# Fitting a minibinder to the charged surface of YmfB

How does a small protein grip a surface that is mostly polar? This site on YmfB, a Nudix-like NDP and NTP phosphohydrolase from Myxococcota, mixes acids, arginines and histidines with a few greasy patches. Water already suits its polar groups, so a binder has to replace the hydrogen bonds it displaces.

Target: MVANVGALGDNADMSFPATLVVLVIVTHQGRYLVVQEHDGSWYLPAGRVEHGESLLDAAVRETAEEAGIAVEPTGIIGLDQEWPNGGVRIRVCFEGRPSADPTPKSAADEHTLGARWVTKDELRTMRLRGVDVLAWVERYESGARLPCSAFVWYGT

Starting minibinder: MEELLKEFFVLLYDVVENNFDEETIKELENAPPEEVPEVLAEKSKNPEKAKEVLEIMDKLKAKGVDEEELITYIAKMIKKRDRR

Here is the predicted structure of the unmutated complex.
Amino acid sequence: MVANVGALGDNADMSFPATLVVLVIVTHQGRYLVVQEHDGSWYLPAGRVEHGESLLDAAVRETAEEAGIAVEPTGIIGLDQEWPNGGVRIRVCFEGRPSADPTPKSAADEHTLGARWVTKDELRTMRLRGVDVLAWVERYESGARLPCSAFVWYGT
Amino acid sequence: MEELLKEFFVLLYDVVENNFDEETIKELENAPPEEVPEVLAEKSKNPEKAKEVLEIMDKLKAKGVDEEELITYIAKMIKKRDRR
Repeated sequence: MVANVGALGDNADMSFPATLVVLVIVTHQGRYLVVQEHDGSWYLPAGRVEHGESLLDAAVRETAEEAGIAVEPTGIIGLDQEWPNGGVRIRVCFEGRPSADPTPKSAADEHTLGARWVTKDELRTMRLRGVDVLAWVERYESGARLPCSAFVWYGT
Repeated sequence: MEELLKEFFVLLYDVVENNFDEETIKELENAPPEEVPEVLAEKSKNPEKAKEVLEIMDKLKAKGVDEEELITYIAKMIKKRDRR
């Protein structure tokens, strides 16, 4: 065993901050829901899970806040993980469909500048916040998914 | 009015993201709502951008938007900016 085993972190249990994020692939009539961030770039409805909130509740809340769309989550597309700035970021991507009027919000507010339904071809030409938008759409289109019941919630 | 609100949120986002250190963001998060515009004006690293936000607020008020509503938007956008 080399000396660097225990050279770092030997005074702690290596606890670290964690950020939970949800994203949602919302589809309607062959189109994808995107929201415009305040810097002008486009993204999926997404955001941090709040205290006391389930992942499913966060997905519904973020879609309503950012896009003005009531969504019914219908599956889990996947998860990813990264280690930004000394903590962990876990993201869970859901899929869903509108459960009510699919007209997205048009006016800017503190959440987003607005929202649109777009085709996949339109996504390829838009200024996207990141390459992960198309990667999640492609994973969705591959048919990879778990039922929402794969997520078990013990809170209230 | 919608174009002016969009300009307000775009500029406010830029100011909140780029013009305050973490100590000032925490001060804004904890400030009474009525003090928020003063902290924006006095603590911004870019006072010209802070003035632009305040000028747009004046234009919005002239078009009938309640000042309390605008201060609420500022507070919500500051709290949305979460840092470790």

The structures and binding outcomes here are all computed, not measured.

At the start, the binder's first helix lays K6, F9, V10 and Y13 across the target's A108–E110, L113, H38 and D39. Its fifth helix puts Y73 and K76 against target E110, and M77 against H38. Each trial changes the binder and is compared with the reference, the best design up to that point.

## 1. What do Y13→L, K80→L and D82→E do?

Prediction: binding weakens, and the reference stays.

Binder Y13 normally rests on target H38 and D39, K80 grazes H111, and D82 has no lasting partner. Leucines may suit these polar neighbours poorly, but the variant has no reliable placement from which to assign blame.

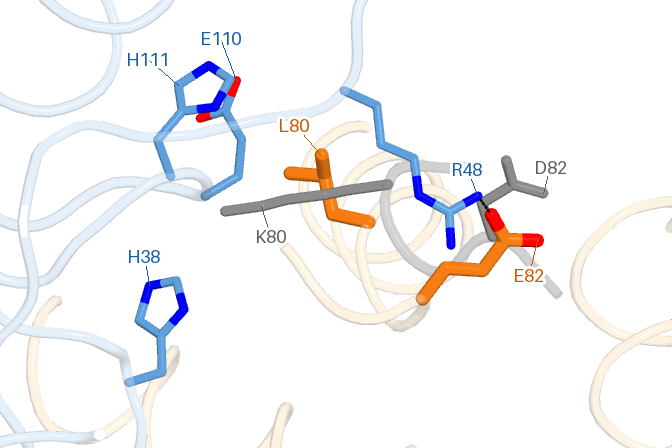
K80→L and D82→E with target H38, R48, E110 and H111; in close-ups, old side chains are gray, new ones orange and target residues blue. The close-ups each come from a single predicted structure, whose polar contacts are dashed; the discussion ignores those that don't recur across predictions.

## 2. How does Y73→R fare in the fifth helix?

Prediction: the modelled interaction gets stronger, and R73 is kept.

Tyrosine only leans on target E110, whereas arginine also forms a salt bridge, a plausible source of the gain. The binder shifts too: its E2 reaches A107, and K80 pairs with E62, though near the positive R61. Meanwhile F9 leaves A108, and K76 gives up its bridge to E110.

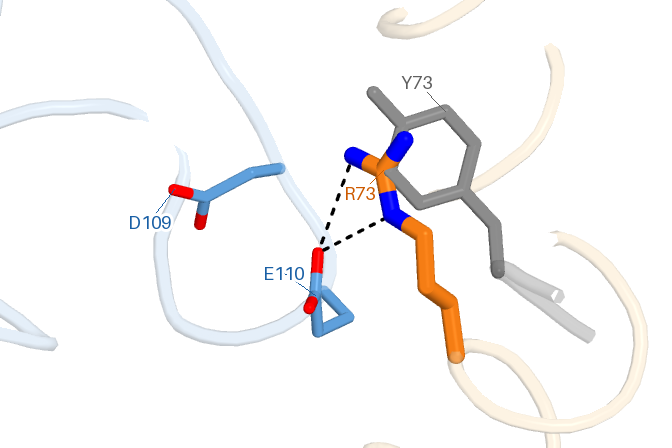
Y73→R with target D109 and E110.

## 3. What follows from Y13→K, M77→K and K80→M?

Prediction: a large loss, so all three are dropped.

Lysines replace two binder residues that lie against target H38, while methionine removes the charge that pairs K80 with target E62, E65 and E66. Any of these could matter, and no dependable pose emerges to separate them.

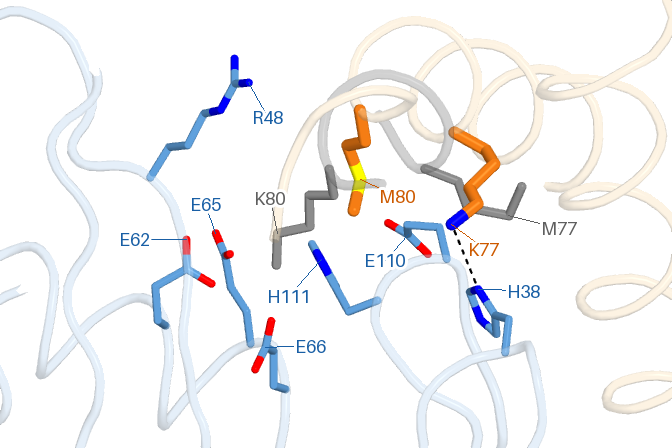
K80→M and M77→K with target H38, E62, E65, E66, E110 and H111.

## 4. What does D82→E do alone?

Prediction: affinity is essentially unchanged, and D82 stays.

In the binder's tail, the longer acid trades a backbone hydrogen bond with target R89 for a salt bridge with R48. The exchange appears to be even.

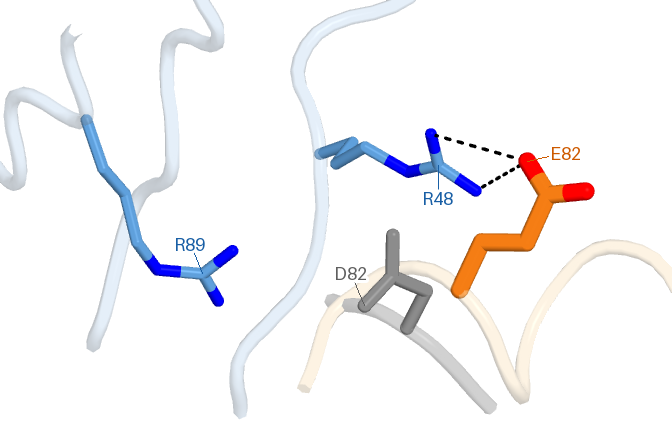
D82→E with target R48 and R89.

## 5. Does M77→H make a difference?

Prediction: affinity increases, and H77 joins the reference.

Like methionine, histidine nestles against target H38 and E110, but its ring also hydrogen-bonds to the E110 backbone. Satisfying that polar group probably explains the gain, which comes even as binder K80 loses its hydrogen bond to H111.

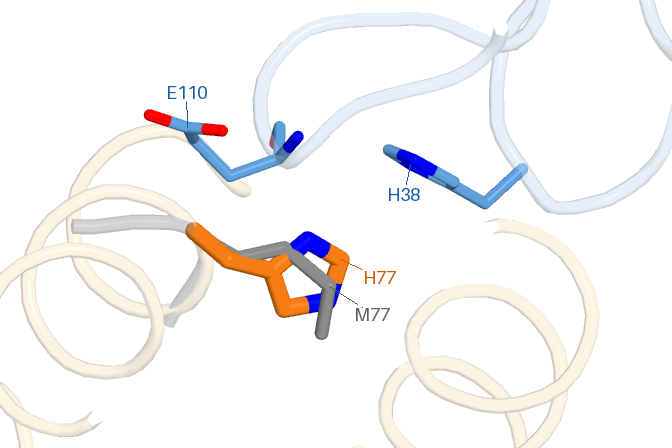
M77→H with target H38 and E110.

## 6. What about F9→M, E29→H and R84→K?

Prediction: binding weakens sharply, and the reference stands.

Binder F9 covers target D109 and E110, while E29 has no regular contact and R84 only skims the target. Losing the ring is a natural suspect, but the changes come together and leave no trustworthy pose.

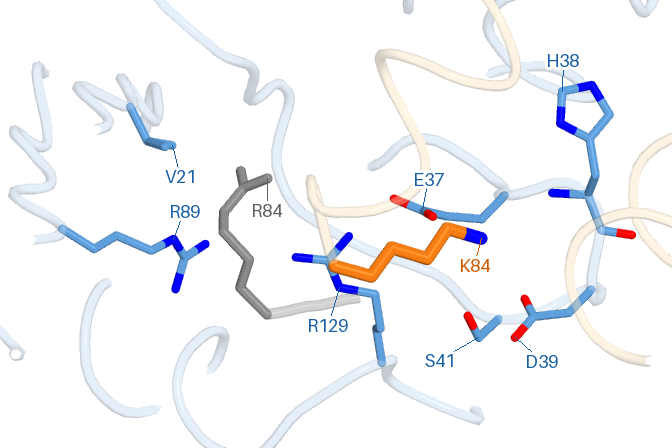
R84→K, with the variant laid onto the earlier pose, near target E37, H38, R89 and R129.

## 7. How does K6→R compare?

Prediction: the change is harmless but brings no clear gain, so K6 stays.

Lysine lies on target A108, and arginine extends that contact to L113. The extra reach seems to count for little here.

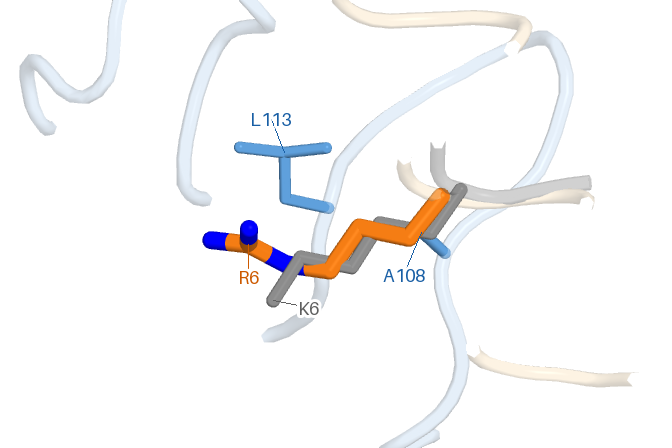
K6→R with target A108 and L113.

## 8. What comes of L5→V, K49→A and R84→K?

Prediction: binding strengthens, and all three carry forward.

Binder V5 brushes target A108 and D109, where leucine had no steady contact. Position 49 stays off the interface, and K84 settles against target R129, an unpromising meeting of positive charges. These contacts do not explain the gain.

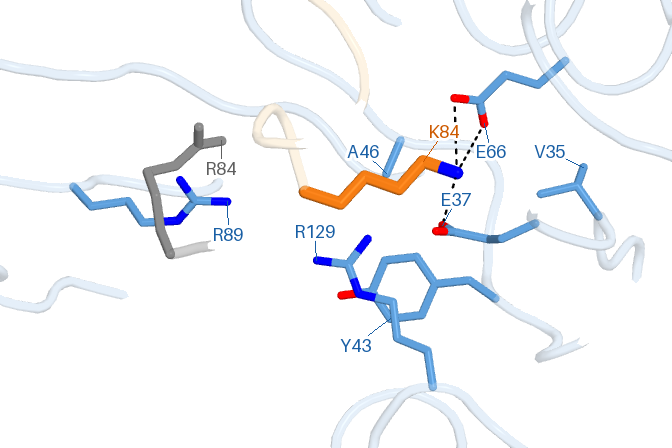
R84→K, with the old binder laid onto the new pose, near target E37, Y43, E66 and R129.

## 9. What happens with K6→L, V10→Q and R83→Q?

Prediction: affinity decreases steeply, and none is kept.

In the reference, binder K6 touches target A108, V10 meets L113, and R83 rests on G47 while pairing with E62. Glutamine may be too polar for the leucine contact, but without a credible pose that remains a guess.

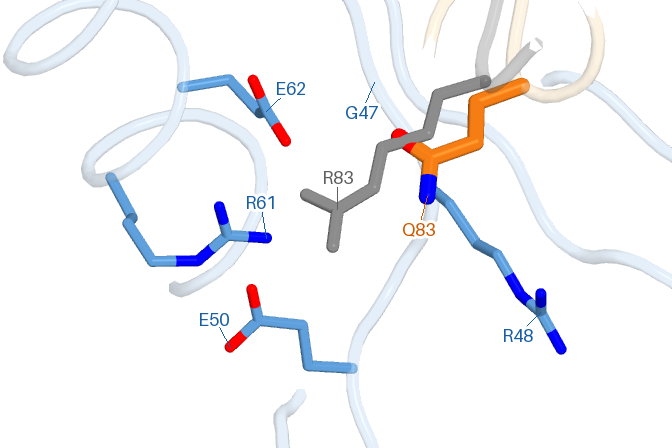
R83→Q with target G47, R48, R61 and E62.

## 10. How do Y13→H, K76→R and R83→S fare?

Prediction: a gain, making this the new reference.

Binder H13 preserves tyrosine's contacts with target H38 and D39. R76 forms a salt bridge with E110, which lysine had only grazed. S83 gives up arginine's contacts with G47 and E62 but lies against R48, hydrogen-bonding backbone to backbone, and D82 gains a backbone hydrogen bond with R89. Either the helix or the tail could be responsible.

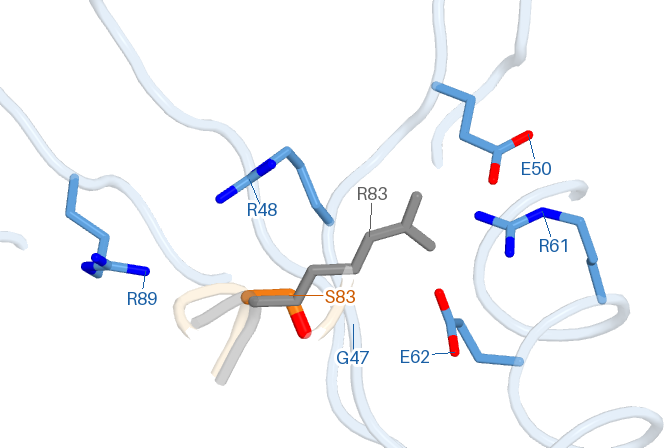
R83→S with target G47, R48, E62 and R89.

## 11. What is the effect of R73→A?

Prediction: the modelled interaction gets weaker, so R73 remains.

Alanine still touches target E110 but cannot pair with its charge. The loss comes even though binder K84 moves away from the like-charged R129. Together with trial 2, this suggests that the salt bridge is what makes arginine valuable.

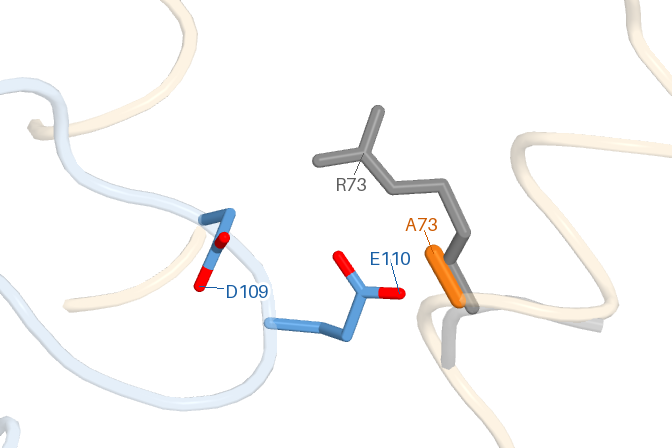
R73→A with target D109 and E110.

## 12. What do F9→Y, R76→H and D82→E do together?

Prediction: the set is very harmful and is discarded.

Binder Y9 adds contacts with target H38 and A108 and a hydrogen bond to the E110 backbone. However, H76 lacks arginine's bridge to E110, and the unchanged R73 loses that residue too. In the tail, E82 only brushes R48, where aspartate held both R48 and R89. The lost salt bridges may outweigh what tyrosine adds.

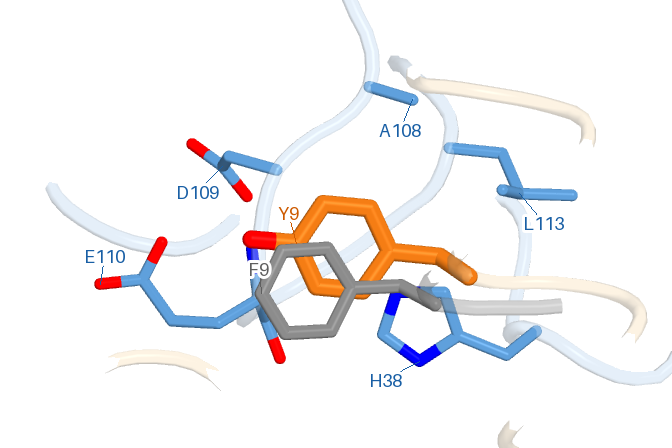
F9→Y with target H38, A108, D109, E110 and L113.

## 13. Where do R73→K, H77→M and S83→R lead?

Prediction: affinity falls a long way, and the reference holds.

Binder K73 touches target E110 without a salt bridge, despite its charge, and M77 loses both contact and hydrogen bond there. R83 exchanges serine's hold on R48 for a backbone hydrogen bond with R89, close to the positive R129. Each could contribute, and the M77 reversal agrees with trial 5.

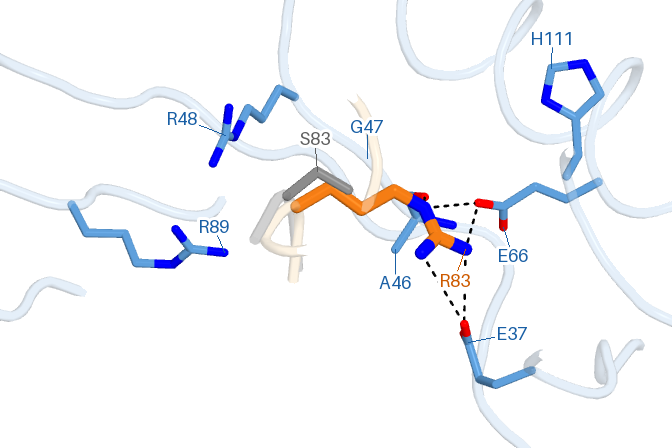
S83→R with target G47, R48, E66 and R89.

## 14. Does E2→D matter?

Prediction: binding is about the same, and E2 stays.

Near the binder's N-terminus, the shorter acid keeps only a glancing contact with target A107. This edge of the interface seems to contribute little.

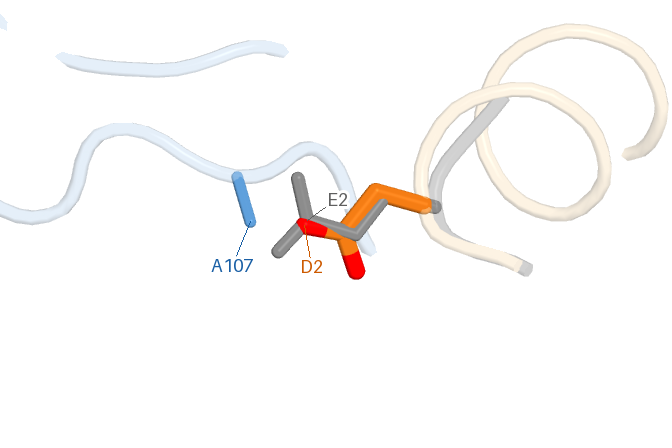
E2→D with target A107.

## 15. What results from K6→R, T72→N and K80→Q?

Prediction: binding gets stronger, and all three enter the reference.

Binder R6 spans target A108 and L113, this time hydrogen-bonding to the L113 backbone. Position 72 has no steady contact either way. Q80 surrenders salt bridges with E62, E65 and E66, but escapes the like charge of R61 and hydrogen-bonds to H111. Binder K84 also leaves R129. Better polar matching may be the reason, though no single change can claim it.

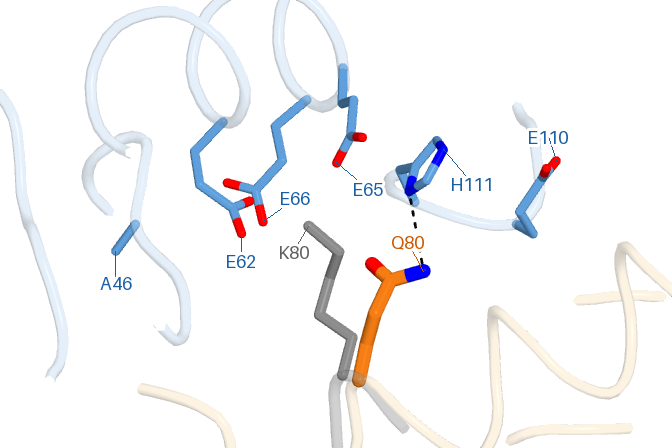
K80→Q with target E62, E65, E66 and H111.

## 16. What about V15→L, L40→M and A50→M?

Prediction: no appreciable change, so the reference is retained.

These swaps in the binder's first, third and fourth helices make no sustained target contact before or after, which fits the flat result.

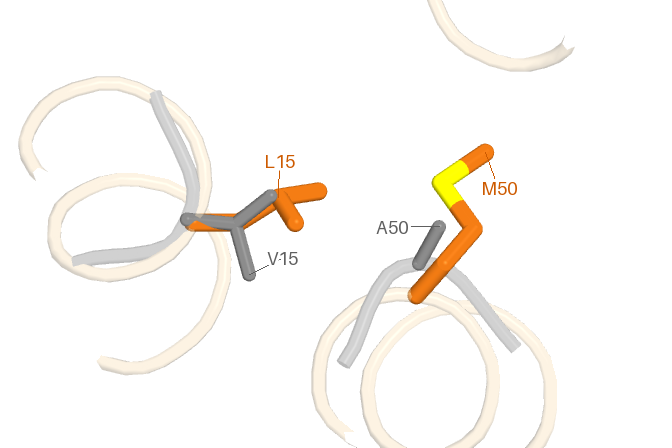
V15→L and A50→M, with no target residue close enough to draw.

## 17. How does F9→H fare?

Prediction: a large loss, and F9 remains.

Histidine keeps the contacts with target D109 and E110, adds A108 and hydrogen-bonds to the D109 backbone. Binder R6 even gains a hydrogen bond to Q36. Yet R73 loses E110 altogether and E2 leaves A107, as in the Y9 variant. A polar ring here may disturb how the two helices share the target loop.

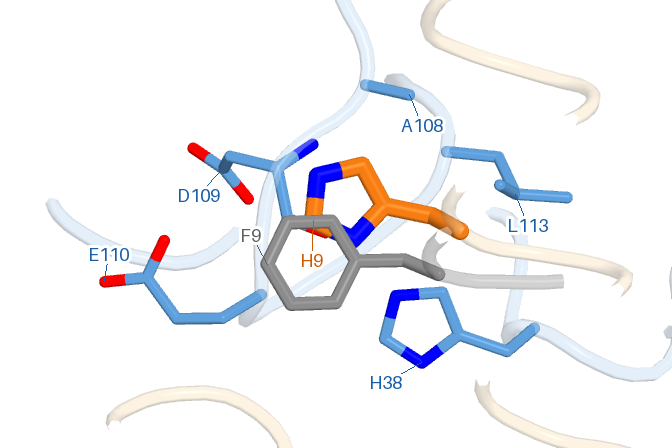
F9→H with target H38, A108, D109, E110 and L113.

## 18. What does Q80→V do?

Prediction: affinity decreases, so Q80 is kept.

Valine's side chain cannot hydrogen-bond to target H111 and finds no other stable contact. Binder D82 also loses its links to R48 and R89, although K84 picks up a backbone hydrogen bond with R89. Glutamine may therefore help position the tail.

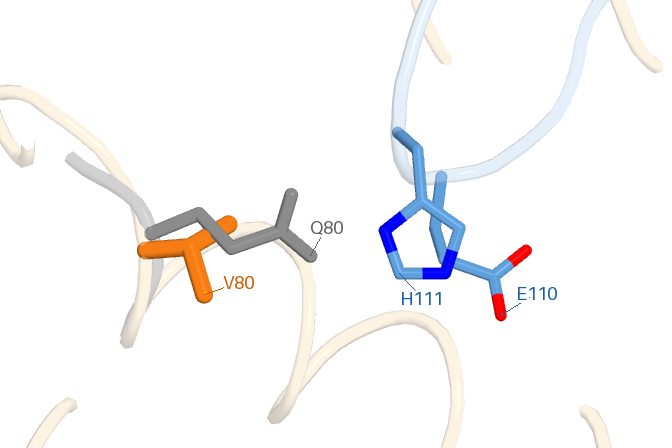
Q80→V with target E110 and H111.

## What this target wants

The best design comes from trial 15. It has a confidently modelled interface and is predicted to bind far more strongly than the start.

Final minibinder: MEELVREFFVLLHDVVENNFDEETIKELENAPPEEVPEVLAEKSKNPEAAKEVLEIMDKLKAKGVDEEELINRIARHIKQRDSK

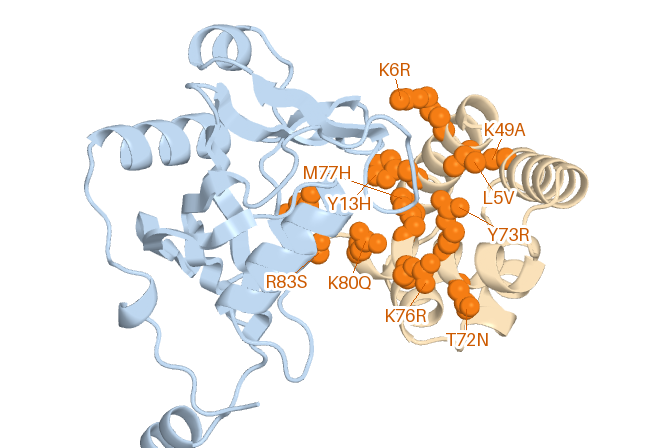
The final complex, with the target pale blue, the binder pale orange and side chains that differ from the start as orange spheres.

The predictions favor surrounding target E110 with complementary groups: binder R73 for a salt bridge, H77 for a backbone hydrogen bond and F9 as a nonpolar cover. Single changes support each choice. R76 adds another bridge, though its benefit is never isolated.

Beside that core, they favor a polar side chain such as Q80 for target H111. The leading designs also keep a ring at binder position 13 against H38 and D39, and V10 against L113, joined in the best design by R6. These preferences rest on grouped changes.

The same caution applies to the tail. In the final model, binder K79, D82 and S83 make backbone hydrogen bonds with target R48, D82 pairs with R89, and K84 lies against Y43 and A46 while bridging E37 and E66.

The predictions argue against alanine at binder position 73, valine at 80 and a polar ring at 9. Above all, they discourage adding contacts at the expense of R73's hold on target E110.